# A nanobody against an acyl-ACP thioesterase

The target was an acyl-ACP thioesterase from the Terrabacteria group, a type of enzyme that releases fatty acids from acyl carrier protein. The site spanned strands and loops, combining a hydrophobic patch with several lysines and arginines.

Target sequence: MYEFNSRVRYSEIDHHGTLTLPALINYFQDCSTFQSEDVGLGTEVLKAEKRAWILSYWQVIAERYPALGERITIGTFPTEFKGLFGNRNFYIKDERGHMIAKAYSVWVFLDTETGRPVRPEEKDIKPYGMGEALDMPYEGRKISLPEETEVLEAFPVRRYHIDTNEHVNNCQYVQMALEFLPADRQFRQIRVEYKKSAVLGDVIYPKRSREEERTVIELCAENGRPYAVVEFK

Starting nanobody: QVQLVESGGGLVQAGGSLRLSCAASGSIFSKSALGWYRQAPGKQRELVAAILSDGSTFYADSVKGRFTISRDNAKNTVYLQMNSLKPGDTAVYYCNLINVERRELEEYWGQGTQVTVSS

Here is the predicted structure of the unmutated complex.
Amino acid sequence: MYEFNSRVRYSEIDHHGTLTLPALINYFQDCSTFQSEDVGLGTEVLKAEKRAWILSYWQVIAERYPALGERITIGTFPTEFKGLFGNRNFYIKDERGHMIAKAYSVWVFLDTETGRPVRPEEKDIKPYGMGEALDMPYEGRKISLPEETEVLEAFPVRRYHIDTNEHVNNCQYVQMALEFLPADRQFRQIRVEYKKSAVLGDVIYPKRSREEERTVIELCAENGRPYAVVEFK
Amino acid sequence: QVQLVESGGGLVQAGGSLRLSCAASGSIFSKSALGWYRQAPGKQRELVAAILSDGSTFYADSVKGRFTISRDNAKNTVYLQMNSLKPGDTAVYYCNLINVERRELEEYWGQGTQVTVSS
């Protein structure tokens, strides 16, 4: 288990005066990055070993979004390695120790030379430790689509979307999808399937599907295959 | 665009055996990870067994020692040999193929085959 303390910054809020959903996801991503660095399995080490963890799925539950200046604790731990997948929980606690957000994530371990999944060895897993899964929903990695689909205005990948791996940052797919939702909504749950990495110069062809209780945004390539699928509730 | 077609399901008495097969279309089979999942009514889909492109395998604890996953890359086919079947093994069994190329993760599912184990 790894935790760090933070305070919600002005740059991390929107017009509600509370942490945005993309900023919440970035706190989780930073938490796992920090744990990996602390256990000696950080980005530079894995790059030298020609290995990478690729995020394939998020499920995020937000009871509430913390306000500007609020002190929070972000934590993470792996829960299971099963087949080709590694599972990891995340949480945010308020100052009273109440978990105001929880997440479940699914990762694939790759050989970066072949581009193929490989089974992690004991050295890739043991330094992280292991925790019991948090009490939260665990929906499957496949996000079903509502029947009716609306095609939305295409847009290009910009430089500010790109991370150090020269691909669109995982949180940016959520940011992109949010542009097609009501601006004043705060969501209690999101699920994200990551299917294909987008790069600078790619064009996103978004689609929106709605049901009474959820909206699904597909961020697609020109051929109709999604880069990511994002469900909001 | 990969299609997966399962076969070999059916009704069998407890203690019996079945062999599931899943044929995949296309050219990515040998580079891909293959898996068998199952889903009983009212339950979530669960991983039963997986086999990676390098031949390494994984089994759920509930089937370890009874089920064997294997692959034939020449025939683009993955198999699940199910021995010592129990009523609790009753489910729809799904074939799964996962390919990762050029940082693209593609996942494909079959339509499933029913396995029913009578007591």

Structures and binding changes all came from computer prediction, with nothing measured in the lab. Numbering runs sequentially along each chain, without an antibody scheme. Every change was in the nanobody, and each mutant was built on and compared with the best design so far, called the reference.

## CDR3 and the edge of CDR2

Honestly, the F58M/E104T mutant looked like a wash in the prediction. In CDR2, M58 traded target K82 for L84 and R119, keeping G83. In CDR3, E104 had rested on target K196, whereas T104 lay along Y194 to K196 and hydrogen-bonded to S197. The pose shifted and framework contacts were lost, perhaps offsetting the gains. The start remained the reference.

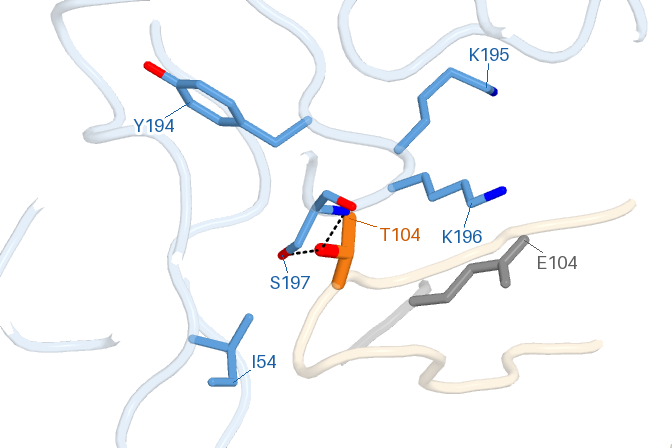
E104T beside target Y194 to S197, with the old side chain gray, the new one orange and target residues blue. These views use one predicted model apiece and draw its polar contacts as dashes; the discussion ignores those that don't recur across predictions.

For F58D/V100I, the computed verdict was neutral for binding. D58 kept target K82 and G83, adding a hydrogen bond to the G83 backbone and a salt bridge with R119. In CDR3, I100 stayed on target P117 but swapped L110 for V108, one greasy neighbor for another. The new polar bonds brought no net gain, and neither change was kept.

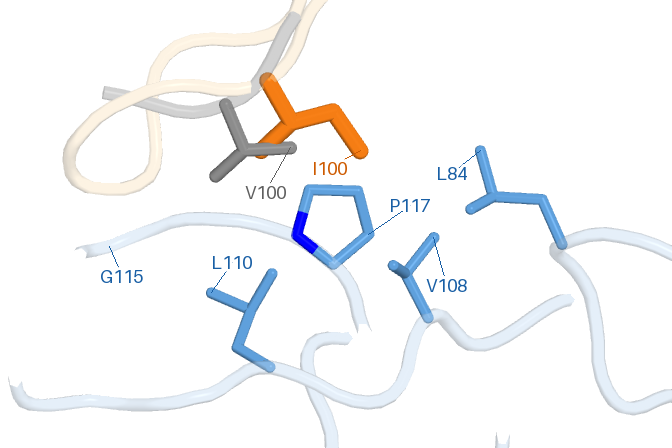
V100I among target V108, L110 and P117.

The E104T/E107S variant was predicted to bind worse and was dropped. T104 again lay along target Y194 to S197, but serine at 107 gave up the salt bridge with target R141. Since E104T had been tolerated earlier, that lost charge pair was the likelier cause, though its partner change had differed.

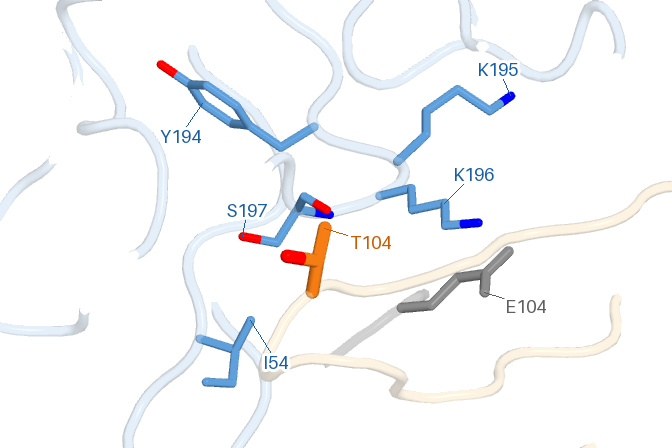
E104T with target I54 and Y194 to S197.

F58Y/R102N was modelled as associating more readily than the reference, and replaced it. Y58 sat on target K82 and G83 just as phenylalanine had, and neither residue at CDR3 position 102 made steady contact. The contacts did not explain the gain, although shedding an arginine might suit such a positive site.

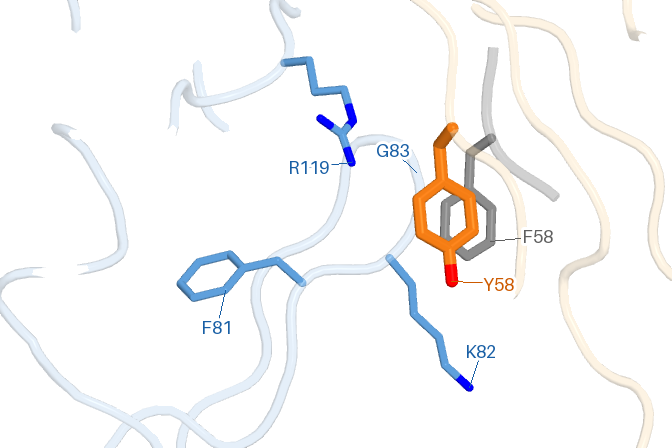
F58Y near target K82, G83 and R119.

Y58V/R103T was classed as strongly affinity-reducing in the prediction and was discarded. Valine reached target G83 but no longer K82. In CDR3, R103 had lain against target I54 and S197, while threonine only hydrogen-bonded to S197. Both side chains got shorter, so lost packing at either could have mattered.

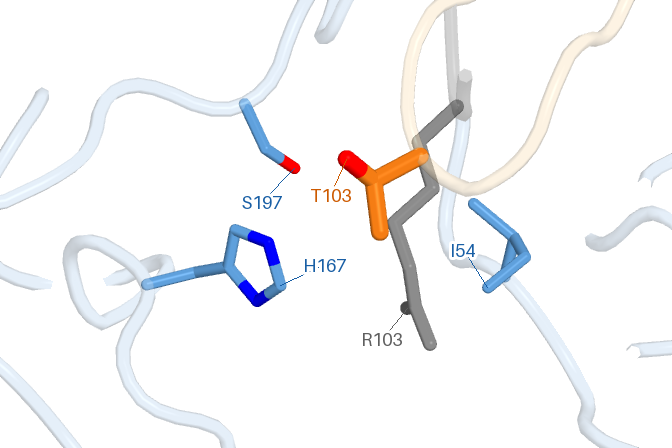
R103T near target I54, H167 and S197.

## The hydrophobic patch and its rim

The L52F/E104A mutant looked like an improvement in the model and became the reference. In CDR2, F52 kept leucine's contacts with target L84, V118 and R119 and added P117, plausibly because the ring covered more of the patch. A104 gave up a salt bridge that E104 had made with target R225 in the preceding reference, but nestled against K195 and K196. The nanobody's N102 backbone also gained a hydrogen bond to target S197.

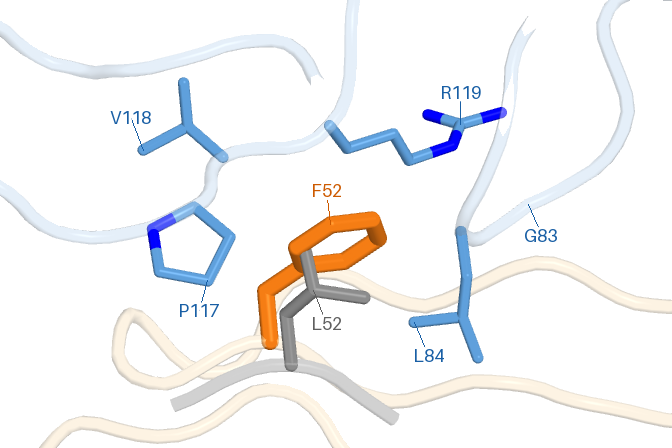
L52F with target L84, P117, V118 and R119.

The predicted verdict on K31W/G35M, both in CDR1, was heavily destabilizing for binding, so it was set aside. Tryptophan leaned on target R116 as lysine had. G35 had grazed target L84, and methionine found no steady partner. The nanobody's A50 also came off target L84, and N102 lost its bond to S197, suggesting that the added bulk disturbed neighboring loops.

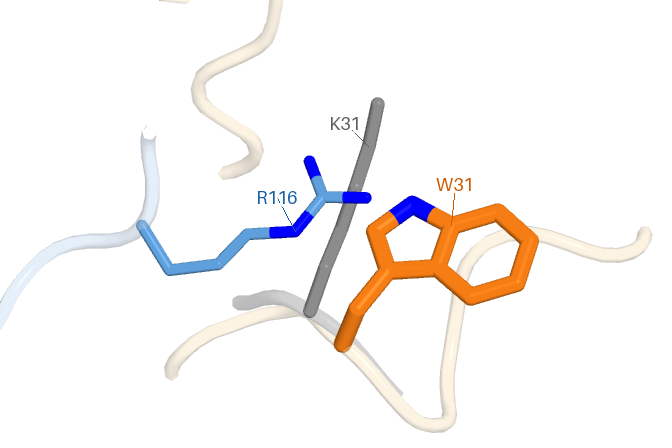
K31W beside target R116.

## CDR3 across the target's strands

The N102T/L105Y variant was expected to bind far worse and was rejected. T102 lost the backbone hydrogen bonds that N102 made with target S197. L105 had fitted against target S56, F85 and V108. Tyrosine lost F85, while gaining packing and a backbone hydrogen bond at K195. Either the loop's anchoring or leucine's hydrophobic fit could have been the important loss.

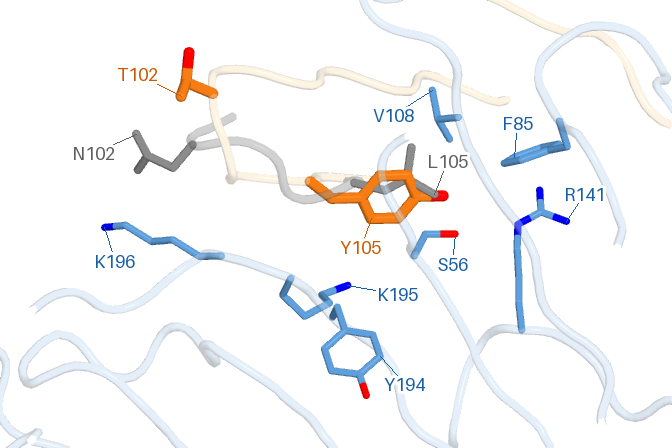
L105Y and N102T with target S56, F85, V108 and K195.

R103V/A104Y was computed to associate less readily, and the reference stood. V103 lost arginine's contact with target I54. Y104 kept target K195 and K196 and added a hydrogen bond to R225, but the nanobody's N102 lost its bond to S197 and L105 left F85. Extra contacts at 104 apparently did not make up for losses along the loop.

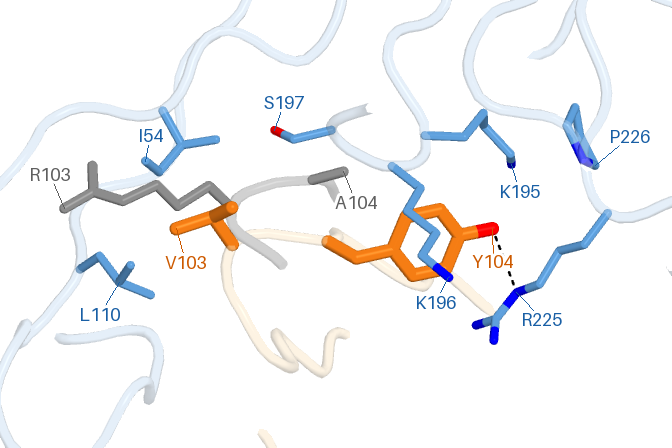
A104Y and R103V with target I54, K195, K196, S197 and R225.

Y58R/R103T fell into the sharply affinity-reducing class by prediction and was not kept. R58 retained target K82 and G83 and added a hydrogen bond to the F81 backbone, though it brought positive charge near K82. T103 again missed target I54. Every mutant replacing R103 had now lost that contact and fared worse, which implicated arginine's long reach without isolating it.

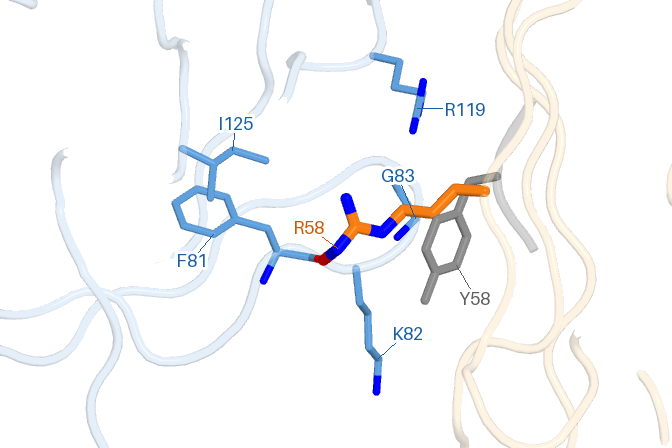
Y58R near target F81, K82, G83 and R119.

## Around target L84 and P117

Frankly, I98V/V100D looked like a big step backward in the model, and it was dropped. In CDR3, I98 had pressed against target L84, F85 and P117, which valine only brushed. D100 kept target L110 but exchanged P117 for G115. A carboxylate against a hydrophobic surface pays for shedding water, a plausible cost given that isoleucine had been tolerated there.

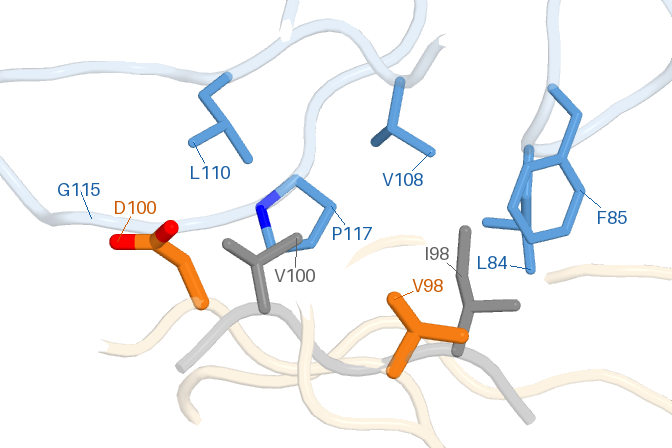
V100D and I98V with target L84, F85, L110, G115 and P117.

For A33V/I98N, the predicted verdict was stabilizing for binding, and it became the reference. In CDR1, V33 kept alanine's contact with target P117 and added L84. N98 touched only target L84, giving up F85 and P117. Valine may have supplied packing from another direction. Either way, isoleucine at 98 was dispensable here, pointing more suspicion at V100D in the previous mutant.

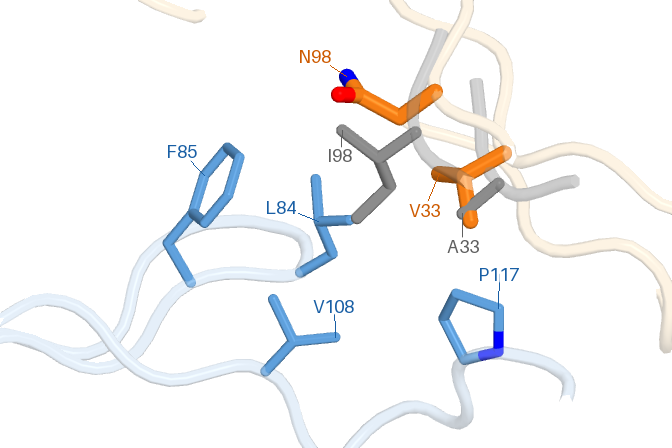
I98N and A33V with target L84, F85, V108 and P117.

## CDR1 and CDR2 near target R116 to R119

The K31A/T57W variant was predicted to bind about equally, so the reference stayed. Alanine still touched target R116, as lysine had. In CDR2, W57 kept threonine's hydrogen bond to target R119, which used the nanobody's backbone and so presumably asked little of the side chain.

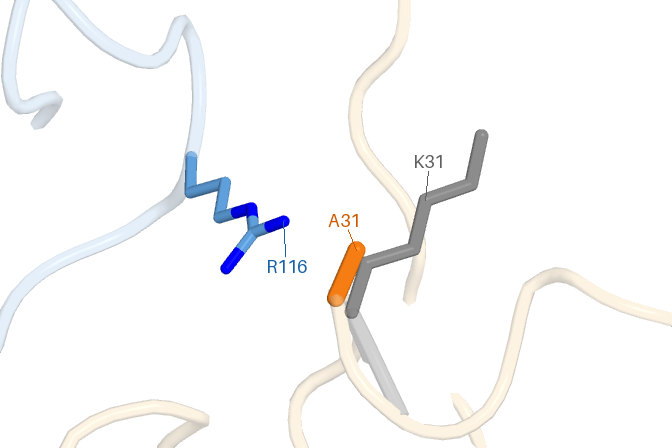
K31A beside target R116.

D54T/T57S was modelled as associating about as readily as the reference and was not adopted. CDR2 position 54 only skimmed target V118 with either residue, and S57 preserved the backbone bond to target R119.

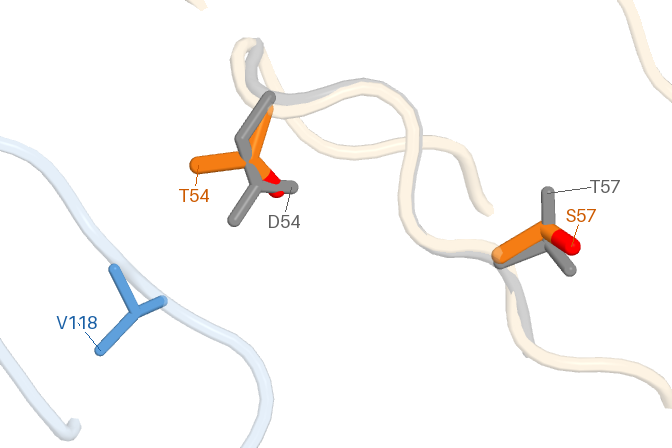
T57S and D54T near target V118.

S30P/T57I came out affinity-neutral in the prediction, leaving the reference unchanged. In CDR1, proline had only glancing contact with target R116, like serine before it. I57 also held the backbone bond to target R119.

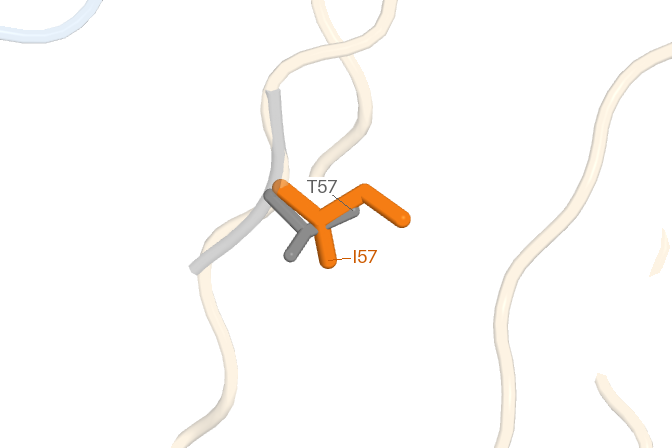
T57I, with no target residue close enough to be drawn.

## What this target wanted

The best design carried A33V, L52F, F58Y, I98N, R102N and E104A. It was predicted to bind far better than the start, with a confidently modelled interface.

Final nanobody: QVQLVESGGGLVQAGGSLRLSCAASGSIFSKSVLGWYRQAPGKQRELVAAIFSDGSTYYADSVKGRFTISRDNAKNTVYLQMNSLKPGDTAVYYCNLNNVENRALEEYWGQGTQVTVSS

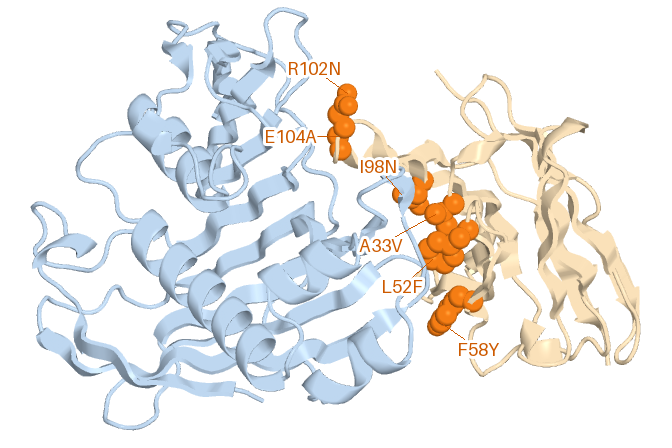
The whole final complex, with the target pale blue, the nanobody pale orange and side chains that differ from the start as orange spheres.

Changes always came in pairs, so single-residue preferences remained inferences. The predictions favored hydrophobic cover for target L84, P117 and L110, supplied by the nanobody's V33, F52 and V100, with Y58 over target K82 and G83. Along CDR3, they favored long R103 reaching target I54, small A104 against K195 and K196, L105 on F85 and V108, and asparagine at 98 and 102. Acidic E106 and E107 paired with target R225 and R141.

Nanobody positions 30, 54 and 57 appeared permissive, and 31 accepted alanine. The predictions argued against shortening R103, removing the charge at 107, putting an acid at 100, tyrosine at 105 or bulk at 31 and 35 together. Extra hydrogen bonds alone were no reliable sign of better predicted binding.